Interviewer: What is the target, and where does the binder sit?

Designer: It is a DUF4279 domain-containing protein from Planococcaceae. The site is an exposed strand edge, with a hydrophobic patch on one side and a sheet face rich in charged and aromatic residues on the other. All structures and binding effects here are computed estimates, untested by experiment.

Interviewer: The target sequence is: MEDYCSETRAYFTLFGEDFPVEEFTREIGIIPTEAYRKGEECIRGKTKHIRFETAWEYGLDYKMTNHPEEQIHTIINTLYNSIEIIKKYKDNYNLKCKLVTVICFNRQQTRELVMNNKVIEFANQVNGEFEFDIYNDND

The starting minibinder, 78 residues long, is: RDRRDRRRRRRLMPRGDLPPESPRPLTAAEQAMYEVIARLARVLLARGFKVTANLFYPDGTFVDYVKRPREELAREAQ

Predicted starting complex, target first:
Amino acid sequence: MEDYCSETRAYFTLFGEDFPVEEFTREIGIIPTEAYRKGEECIRGKTKHIRFETAWEYGLDYKMTNHPEEQIHTIINTLYNSIEIIKKYKDNYNLKCKLVTVICFNRQQTRELVMNNKVIEFANQVNGEFEFDIYNDND
Amino acid sequence: RDRRDRRRRRRLMPRGDLPPESPRPLTAAEQAMYEVIARLARVLLARGFKVTANLFYPDGTFVDYVKRPREELAREAQ
Repeated sequence: MEDYCSETRAYFTLFGEDFPVEEFTREIGIIPTEAYRKGEECIRGKTKHIRFETAWEYGLDYKMTNHPEEQIHTIINTLYNSIEIIKKYKDNYNLKCKLVTVICFNRQQTRELVMNNKVIEFANQVNGEFEFDIYNDND
Repeated sequence: RDRRDRRRRRRLMPRGDLPPESPRPLTAAEQAMYEVIARLARVLLARGFKVTANLFYPDGTFVDYVKRPREELAREAQ
């Protein structure tokens, strides 16, 4: 029986000081997995926090996998035809964007991560950044 | 079990600078995962992308940075 080495979540985030997130949602035609405005309250654990920036995020929830990069590939397939809309809002509102991969690994490891050409082309076109957040899920 | 606290990391701190390196050495498993990420990051940096990599302890507390492509890029520029 194979044990998978990681539980992986991934998302695209478009973020900055402020922009009309509801208008962006209507124009892009994709329901975000999370969106919020700078200054909104949120709760983490039992503590209230204030969002320090505005963001629109689209992603996939945690999946047990030995191929964490597939989460990003799937997200890019969904967003690929929306590059011009993303670029327009980035320019109009001085935003940034990132492709984020969150990996919660245990004793086994992923042998290699590879981003396919479509991801590279998307990131190049939108001037996107990459982030990898790694959690050791072992005791 | 800290899955609910880690399940969706909310961006509650400014993007950018993160805390200093953790006081403990990486475990063998952490080092191996870091090396996988570092190989991909080197490719992405060579293509001109900005890349950030962060390592967190099992309880979800951030206690270590993976010494990152930004520092590697700065060394290569020297």

Mutations are always in the binder, and each variant is compared with the baseline, the best design so far. What does R6K+I37F do?

Designer: Binder R6 touches target Y135 and pairs with D137, while binder I37 rests on target F132 and I134. The variant is expected to reduce affinity. The lysine holds no steady contact, and the phenylalanine additionally reaches target I103 and L113. The ring may crowd that patch, though neither mutation is isolated.

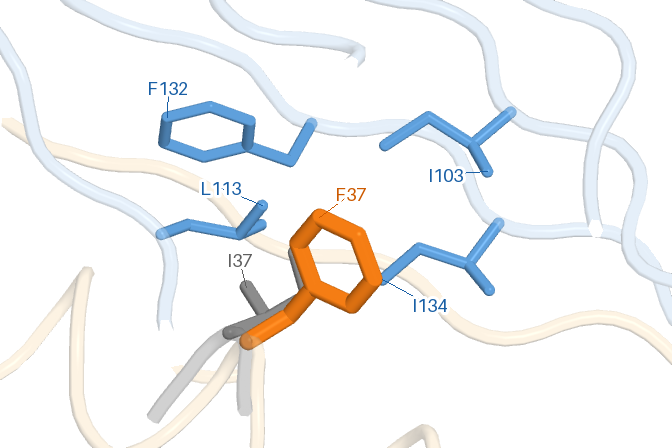
I37F beside target I103, L113, F132 and I134, with the old side chain gray, the new one orange and target residues blue. These views use one predicted model apiece and draw its polar contacts as dashes; the text goes by what most predictions agree on, which may be fewer bonds.

Interviewer: What about R8D+R15V+K50I+V51I?

Designer: Binder R8 pairs with target E34 but lies near the target's positive R9. Binder R15 has no steady partner, K50 meets target E129 and F130, and binder V51 touches target F130 and F132. Affinity is expected to fall. The aspartate forms a salt bridge with target R44 and both isoleucines keep the old contacts, but binder L44 leaves target F132, perhaps reflecting disturbed packing.

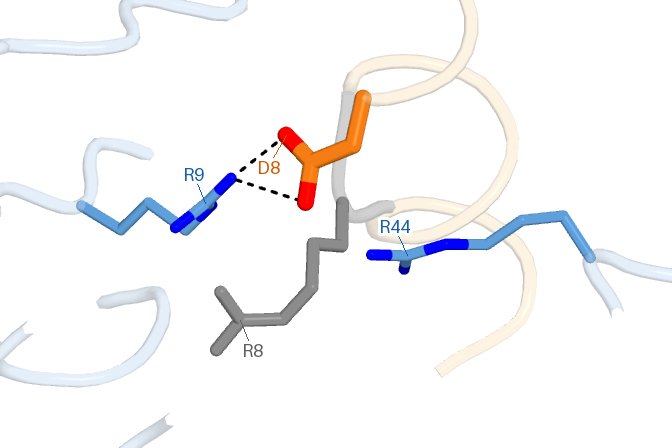
R8D with target R9 and R44, the old binder overlaid on the new pose.

Interviewer: And A32T+M33Y, in the second helix?

Designer: Binder A32 has no stable contact, and M33 lies against target F105 and Q109. Predicted affinity is about the same, so the baseline stays. The threonine reaches target Q108 and the tyrosine adds target I103, without evident benefit.

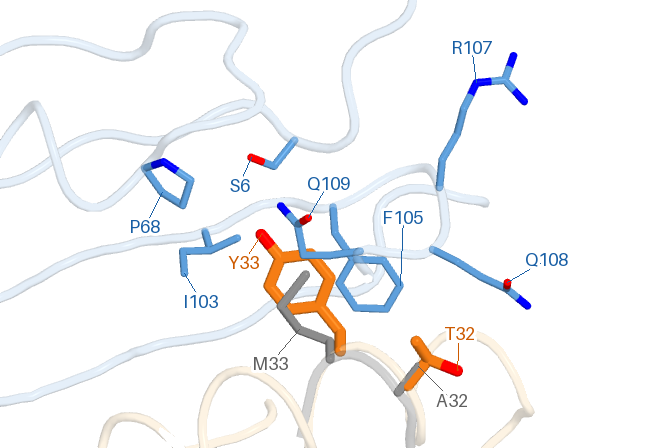
M33Y+A32T near target I103, F105, Q108 and Q109.

Interviewer: How does R6E+R7N+P14I+R15L fare?

Designer: Binder R6 contacts target Y135 and D137, binder R7 target Y62, and binder P14 target F52; binder R15 is free. Little change in affinity is expected. Those contacts disappear, leaving the asparagine grazing target Y135, so they seem dispensable in this baseline.

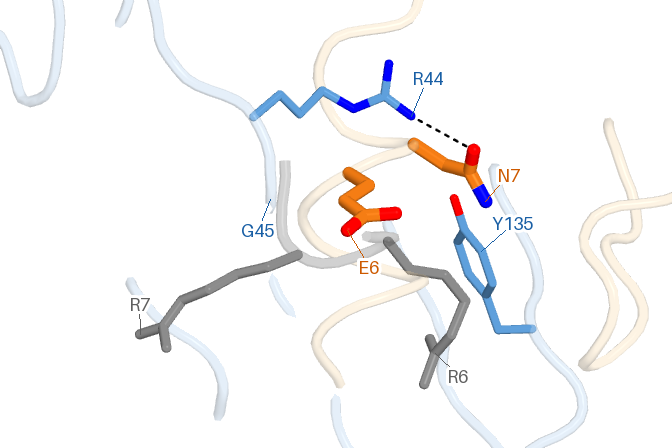
R7N+R6E with target R44, G45 and Y135, the old binder overlaid on the new pose.

Interviewer: What happens with L12Y+A32L+R47V+F49T?

Designer: Binder F49 nestles among target I120, A123, N124 and F130. Binder L12 touches target R44 and H49, binder R47 brushes target I120, and binder A32 is free. This set is expected to reduce affinity greatly. The other substitutions find contacts, but the threonine keeps only target F130. Losing the ring from that pocket is a plausible cause.

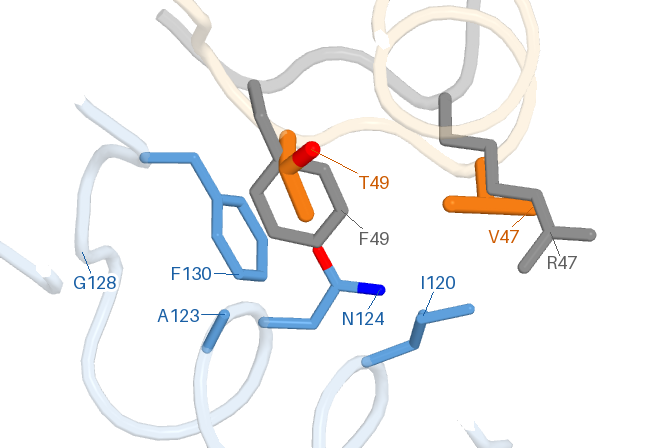
F49T+R47V with target I120, A123, N124 and F130.

Interviewer: And R6L+P14V?

Designer: Again, binder R6 meets target Y135 and D137, and binder P14 meets target F52. Affinity is expected to hold steady. Neither replacement keeps a stable contact, though a new salt bridge from binder R39 to target E112 may compensate.

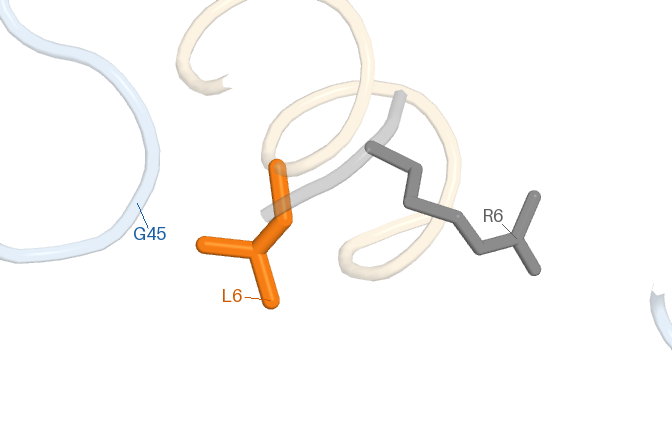
R6L near target G45, the old binder overlaid on the new pose.

Interviewer: What of R9P+A32H?

Designer: Binder R9 only grazes the target's own R9, and binder A32 has no partner. The prediction is essentially unchanged affinity. The proline brushes target Y135, while the histidine touches target Q108 and Q109 and hydrogen bonds to the T110 backbone. Such polar contacts may merely replace those with water.

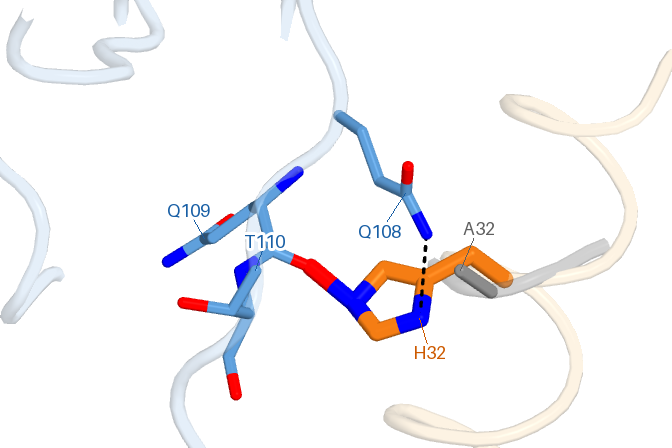
A32H with target Q108, Q109 and T110.

Interviewer: How about R8E+R24A?

Designer: Binder R8 sits by target E34 and R9, and binder R24 has no steady contact. This pair is expected to enhance affinity greatly and becomes the baseline. The glutamate pairs with target R44, despite lying near E34, and binder R11 now pairs with target E34. Relieving repulsion from target R9 probably helps. Aspartate makes the same bridge in a losing variant, so either glutamate's reach or the accompanying mutations may matter.

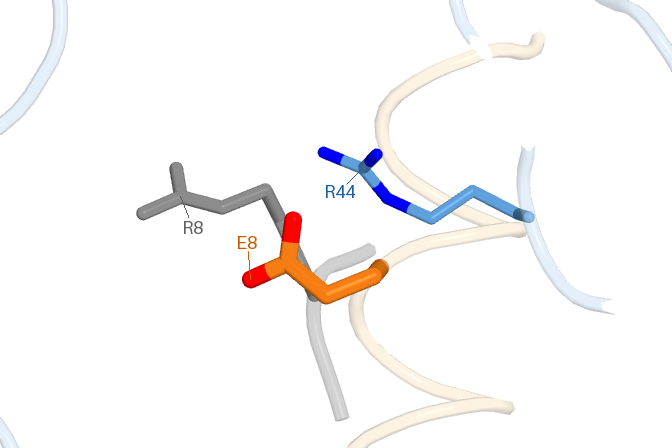
R8E with target R44, the old binder overlaid on the new pose.

Interviewer: What does V36A+L55V do?

Designer: Binder V36 lies along target T110 through L113, and binder L55 covers target I134 and Y135. A large drop in affinity is expected. The alanine only skims target T110 and R111, and the valine keeps just target I134. Both smaller side chains probably leave the interface less well filled.

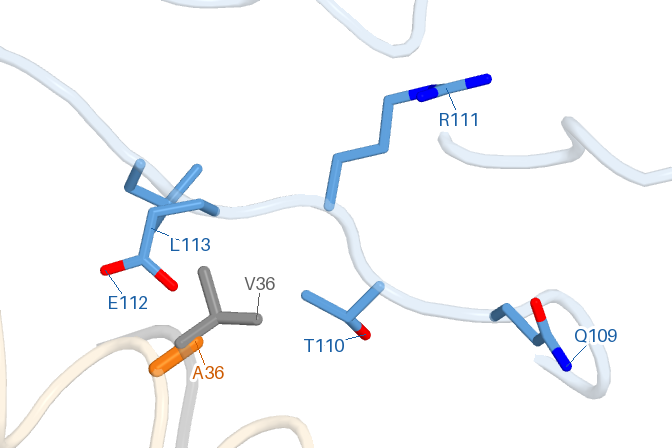
V36A beside target T110, R111, E112 and L113.

Interviewer: And F49W+F56Y?

Designer: Binder F49 occupies the pocket by target I120 and F130. Binder F56 touches target D133 and Y135 and bonds to the I134 backbone. The variant is expected to reduce affinity sharply. The binder cannot be placed reliably, so there are no new contacts to interpret. Tryptophan may be too large for the pocket.

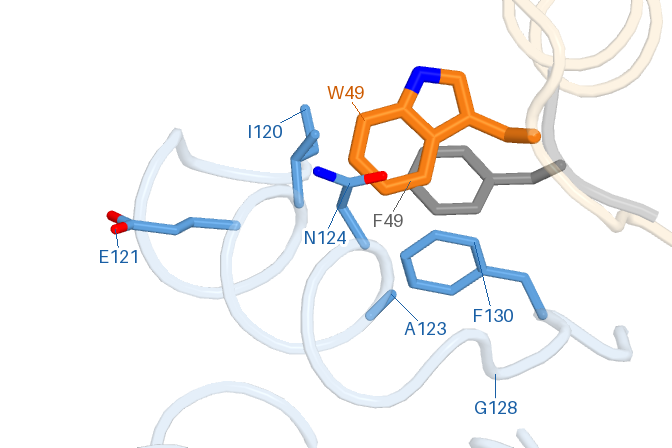
F49W with target I120, A123, N124 and F130.

Interviewer: What about R4Y+I37L?

Designer: Binder R4 pairs with target E7 and touches Y62; binder I37 sits on target F132 and I134. Expected affinity falls steeply. The tyrosine moves to target R44, giving up the salt bridge, while the leucine adds target L113. Either the lost charge or the altered branching could be responsible, and both replacements of binder I37 appear in losing variants.

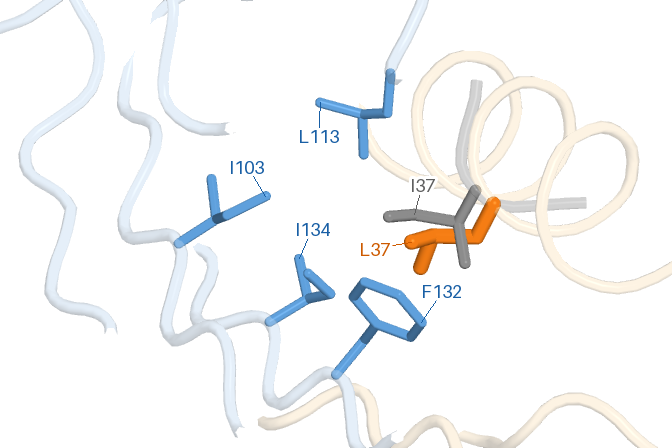
I37L with target I103, L113, F132 and I134.

Interviewer: How does R3G+R7H compare?

Designer: Binder R3 pairs with target D137. Binder R7 now pairs with target D133 and contacts Y11, V102 and Y135. These mutations are expected to enhance affinity, and both carry forward. The glycine's backbone bonds to target D137, and the histidine hydrogen bonds to both target Y11 and Y135. Its compact polar ring may suit the space between those tyrosines. Binder E8 also gains a bond to target Y62.

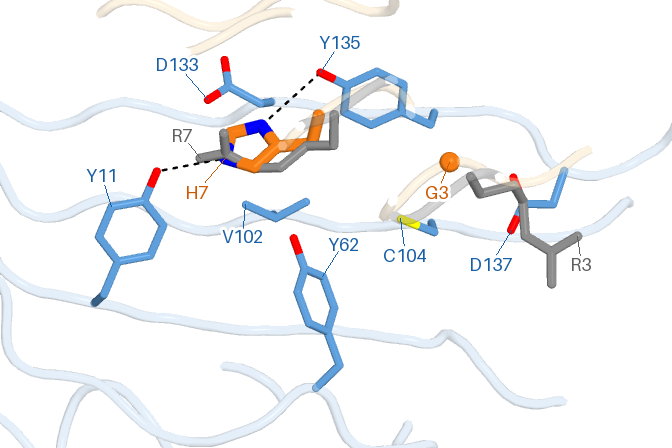
R7H+R3G with target Y11, V102, D133, Y135 and D137.

Interviewer: And M13Q+K50E?

Designer: Binder M13 grazes target F52, and binder K50 lies against target E129 while bonding to the F130 backbone. Together they are expected to reduce affinity substantially. Those contacts persist, but the glutamate puts negative charge near target E129, and binder R15, A53 and L55 each lose some packing. Repulsion may contribute, though it is not isolated.

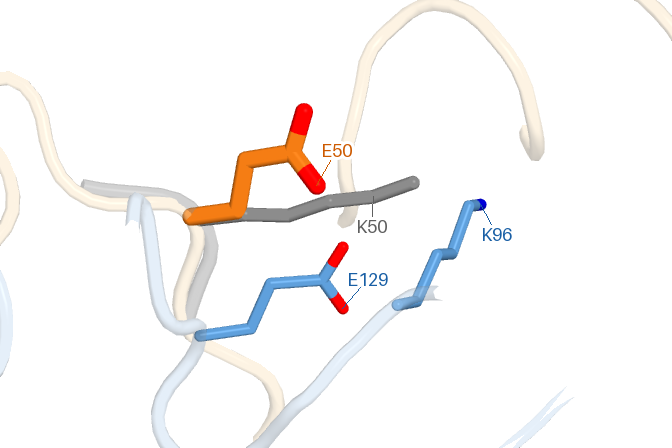
K50E with target K96 and E129.

Interviewer: What comes of L40V+K50E+F56Y+Y57K?

Designer: Binder L40 touches target L113, M115 and F132. Binder K50 adjoins target E129, binder F56 meets target D133 and Y135, and binder Y57 is free. The combination is expected to enhance affinity and becomes the baseline. The valine gives up target M115, but the tyrosine adds a backbone bond to target N136, which the new lysine brushes. Longer strand pairing may help. K50E and F56Y each also occur in a losing variant, so neither is harmful in every setting.

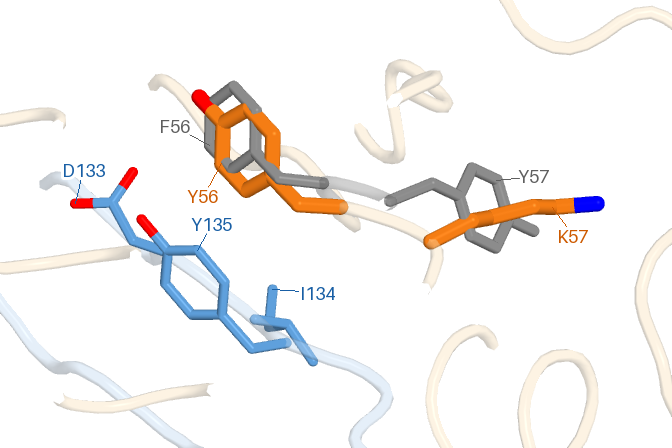
F56Y+Y57K with target D133, I134 and Y135.

Interviewer: What about E30F+F49W?

Designer: Binder E30 hydrogen bonds to target N136, and binder F49 fills its pocket by target F130. Much weaker affinity is expected, with no dependable placement of the binder. F49W is shared by both variants that behave this way, strengthening the suspicion that it does not fit.

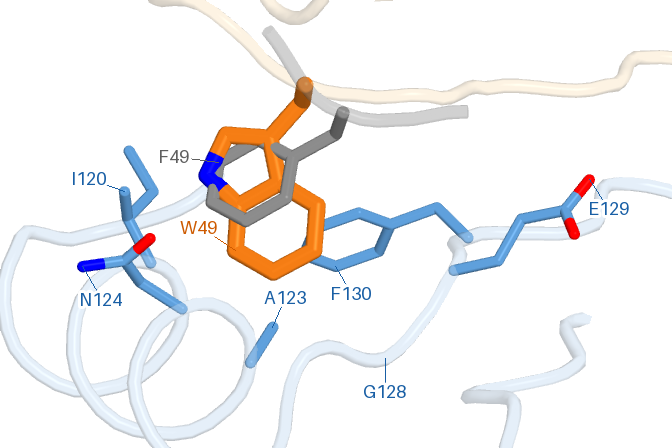
F49W among target I120, A123, N124 and F130.

Interviewer: And M13V+T52S?

Designer: Binder M13 skims target F52, and binder T52 pairs with the backbone of target F130 and F132. No real shift in affinity is expected, so the baseline stands. Both replacements preserve these contacts, and serine probably serves because the pairing uses backbone atoms.

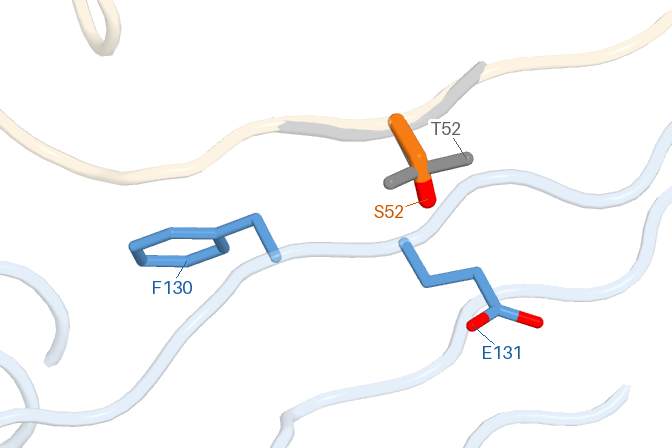
T52S with target F130 and E131.

Interviewer: How does H7D+E50N do?

Designer: Binder H7 bonds to target Y11 and Y135, and binder E50 rests against target E129. This is expected to reduce affinity. The asparagine gains a hydrogen bond to target E129, but the aspartate loses target Y11 and sits near the target's negative D133, which likely outweighs that gain.

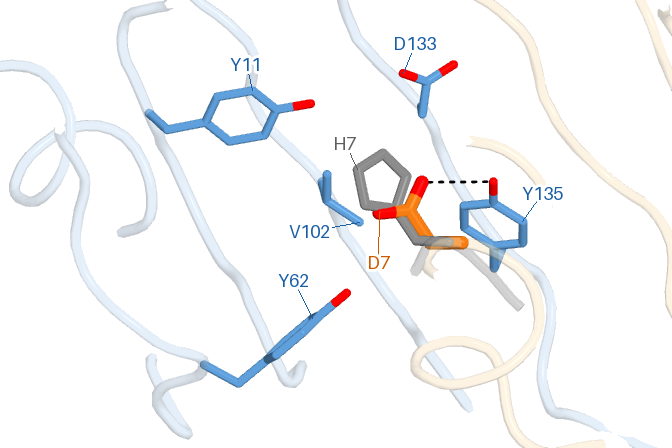
H7D with target Y11, V102, D133 and Y135.

Interviewer: What of E8W+A32N?

Designer: Binder E8 engages target R44 and Y62, and binder A32 now touches target Q108. Lower affinity is expected. The asparagine keeps its neighbor, whereas the tryptophan finds no steady partner. Losing the glutamate's salt bridge and hydrogen bonds is the likelier cause.

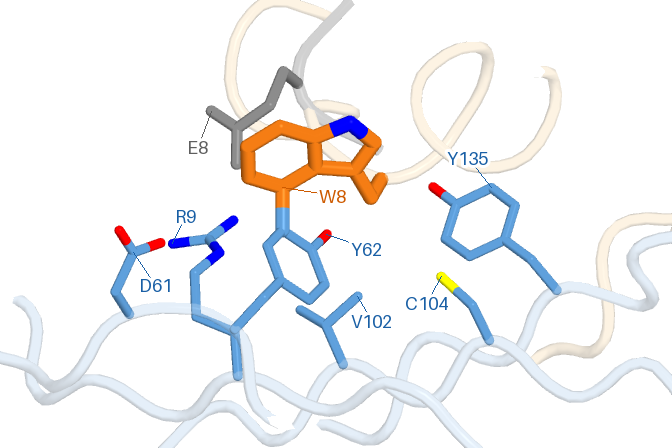
E8W with target R9, Y62 and Y135, the old binder overlaid on the new pose.

Interviewer: And E30N+F49K+N54L+L55D?

Designer: Binder E30 bonds to target N136, and binder F49 fills its pocket. Binder N54 pairs with the backbone of target F132 and I134, and binder L55 touches target F105 and I134. The variant is expected to reduce affinity severely, and no trustworthy complex emerges. Putting charges at two hydrophobic positions is probably costly, since burial strips away their water.

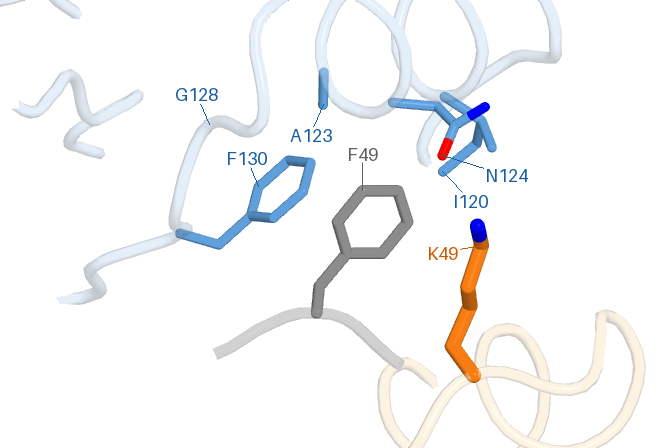
F49K with target I120, A123, N124 and F130, the variant overlaid on the earlier design's pose.

Interviewer: Which design is best overall?

Designer: The one carrying R3G+R7H+R8E+R24A+L40V+K50E+F56Y+Y57K, which together are expected to enhance affinity greatly over the start. Its sequence is: RDGRDRHERRRLMPRGDLPPESPAPLTAAEQAMYEVIARVARVLLARGFEVTANLYKPDGTFVDYVKRPREELAREAQ

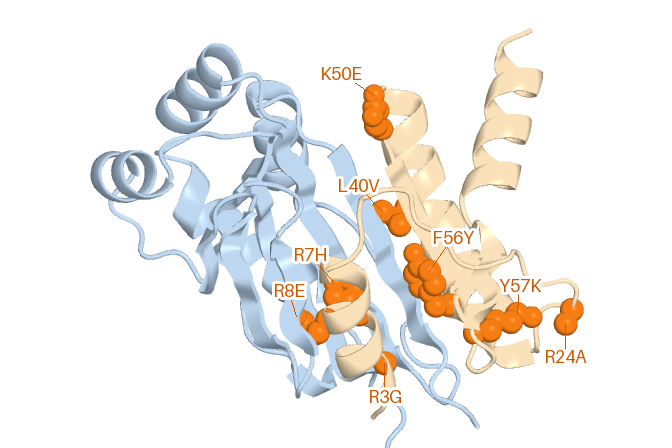
The final complex, with the target pale blue, the binder pale orange and side chains that differ from the start as orange spheres.

Interviewer: So what does this target want from a binder?

Designer: The predictions favor a strand that extends the target's sheet, with binder positions 50, 52, 54 and 56 bonding to the backbone from target F130 to N136. Side chains there have some freedom. Beside it, they favor closely fitted hydrophobic residues: binder F49 in the pocket by target I120 and F130, binder I37 and L55 on target I134, and binder V36 along target T110 to E112. On the polar face, they favor glutamate at binder position 8 for target R44, and histidine at binder position 7 for target Y11 and Y135.

Because the mutations come in groups, these assignments remain inferences. The predictions argue against resizing or charging binder F49, shrinking V36 and L55, reshaping I37, or placing an acid at position 7 beside target D133. Extra contacts around binder position 32 bring no evident gain.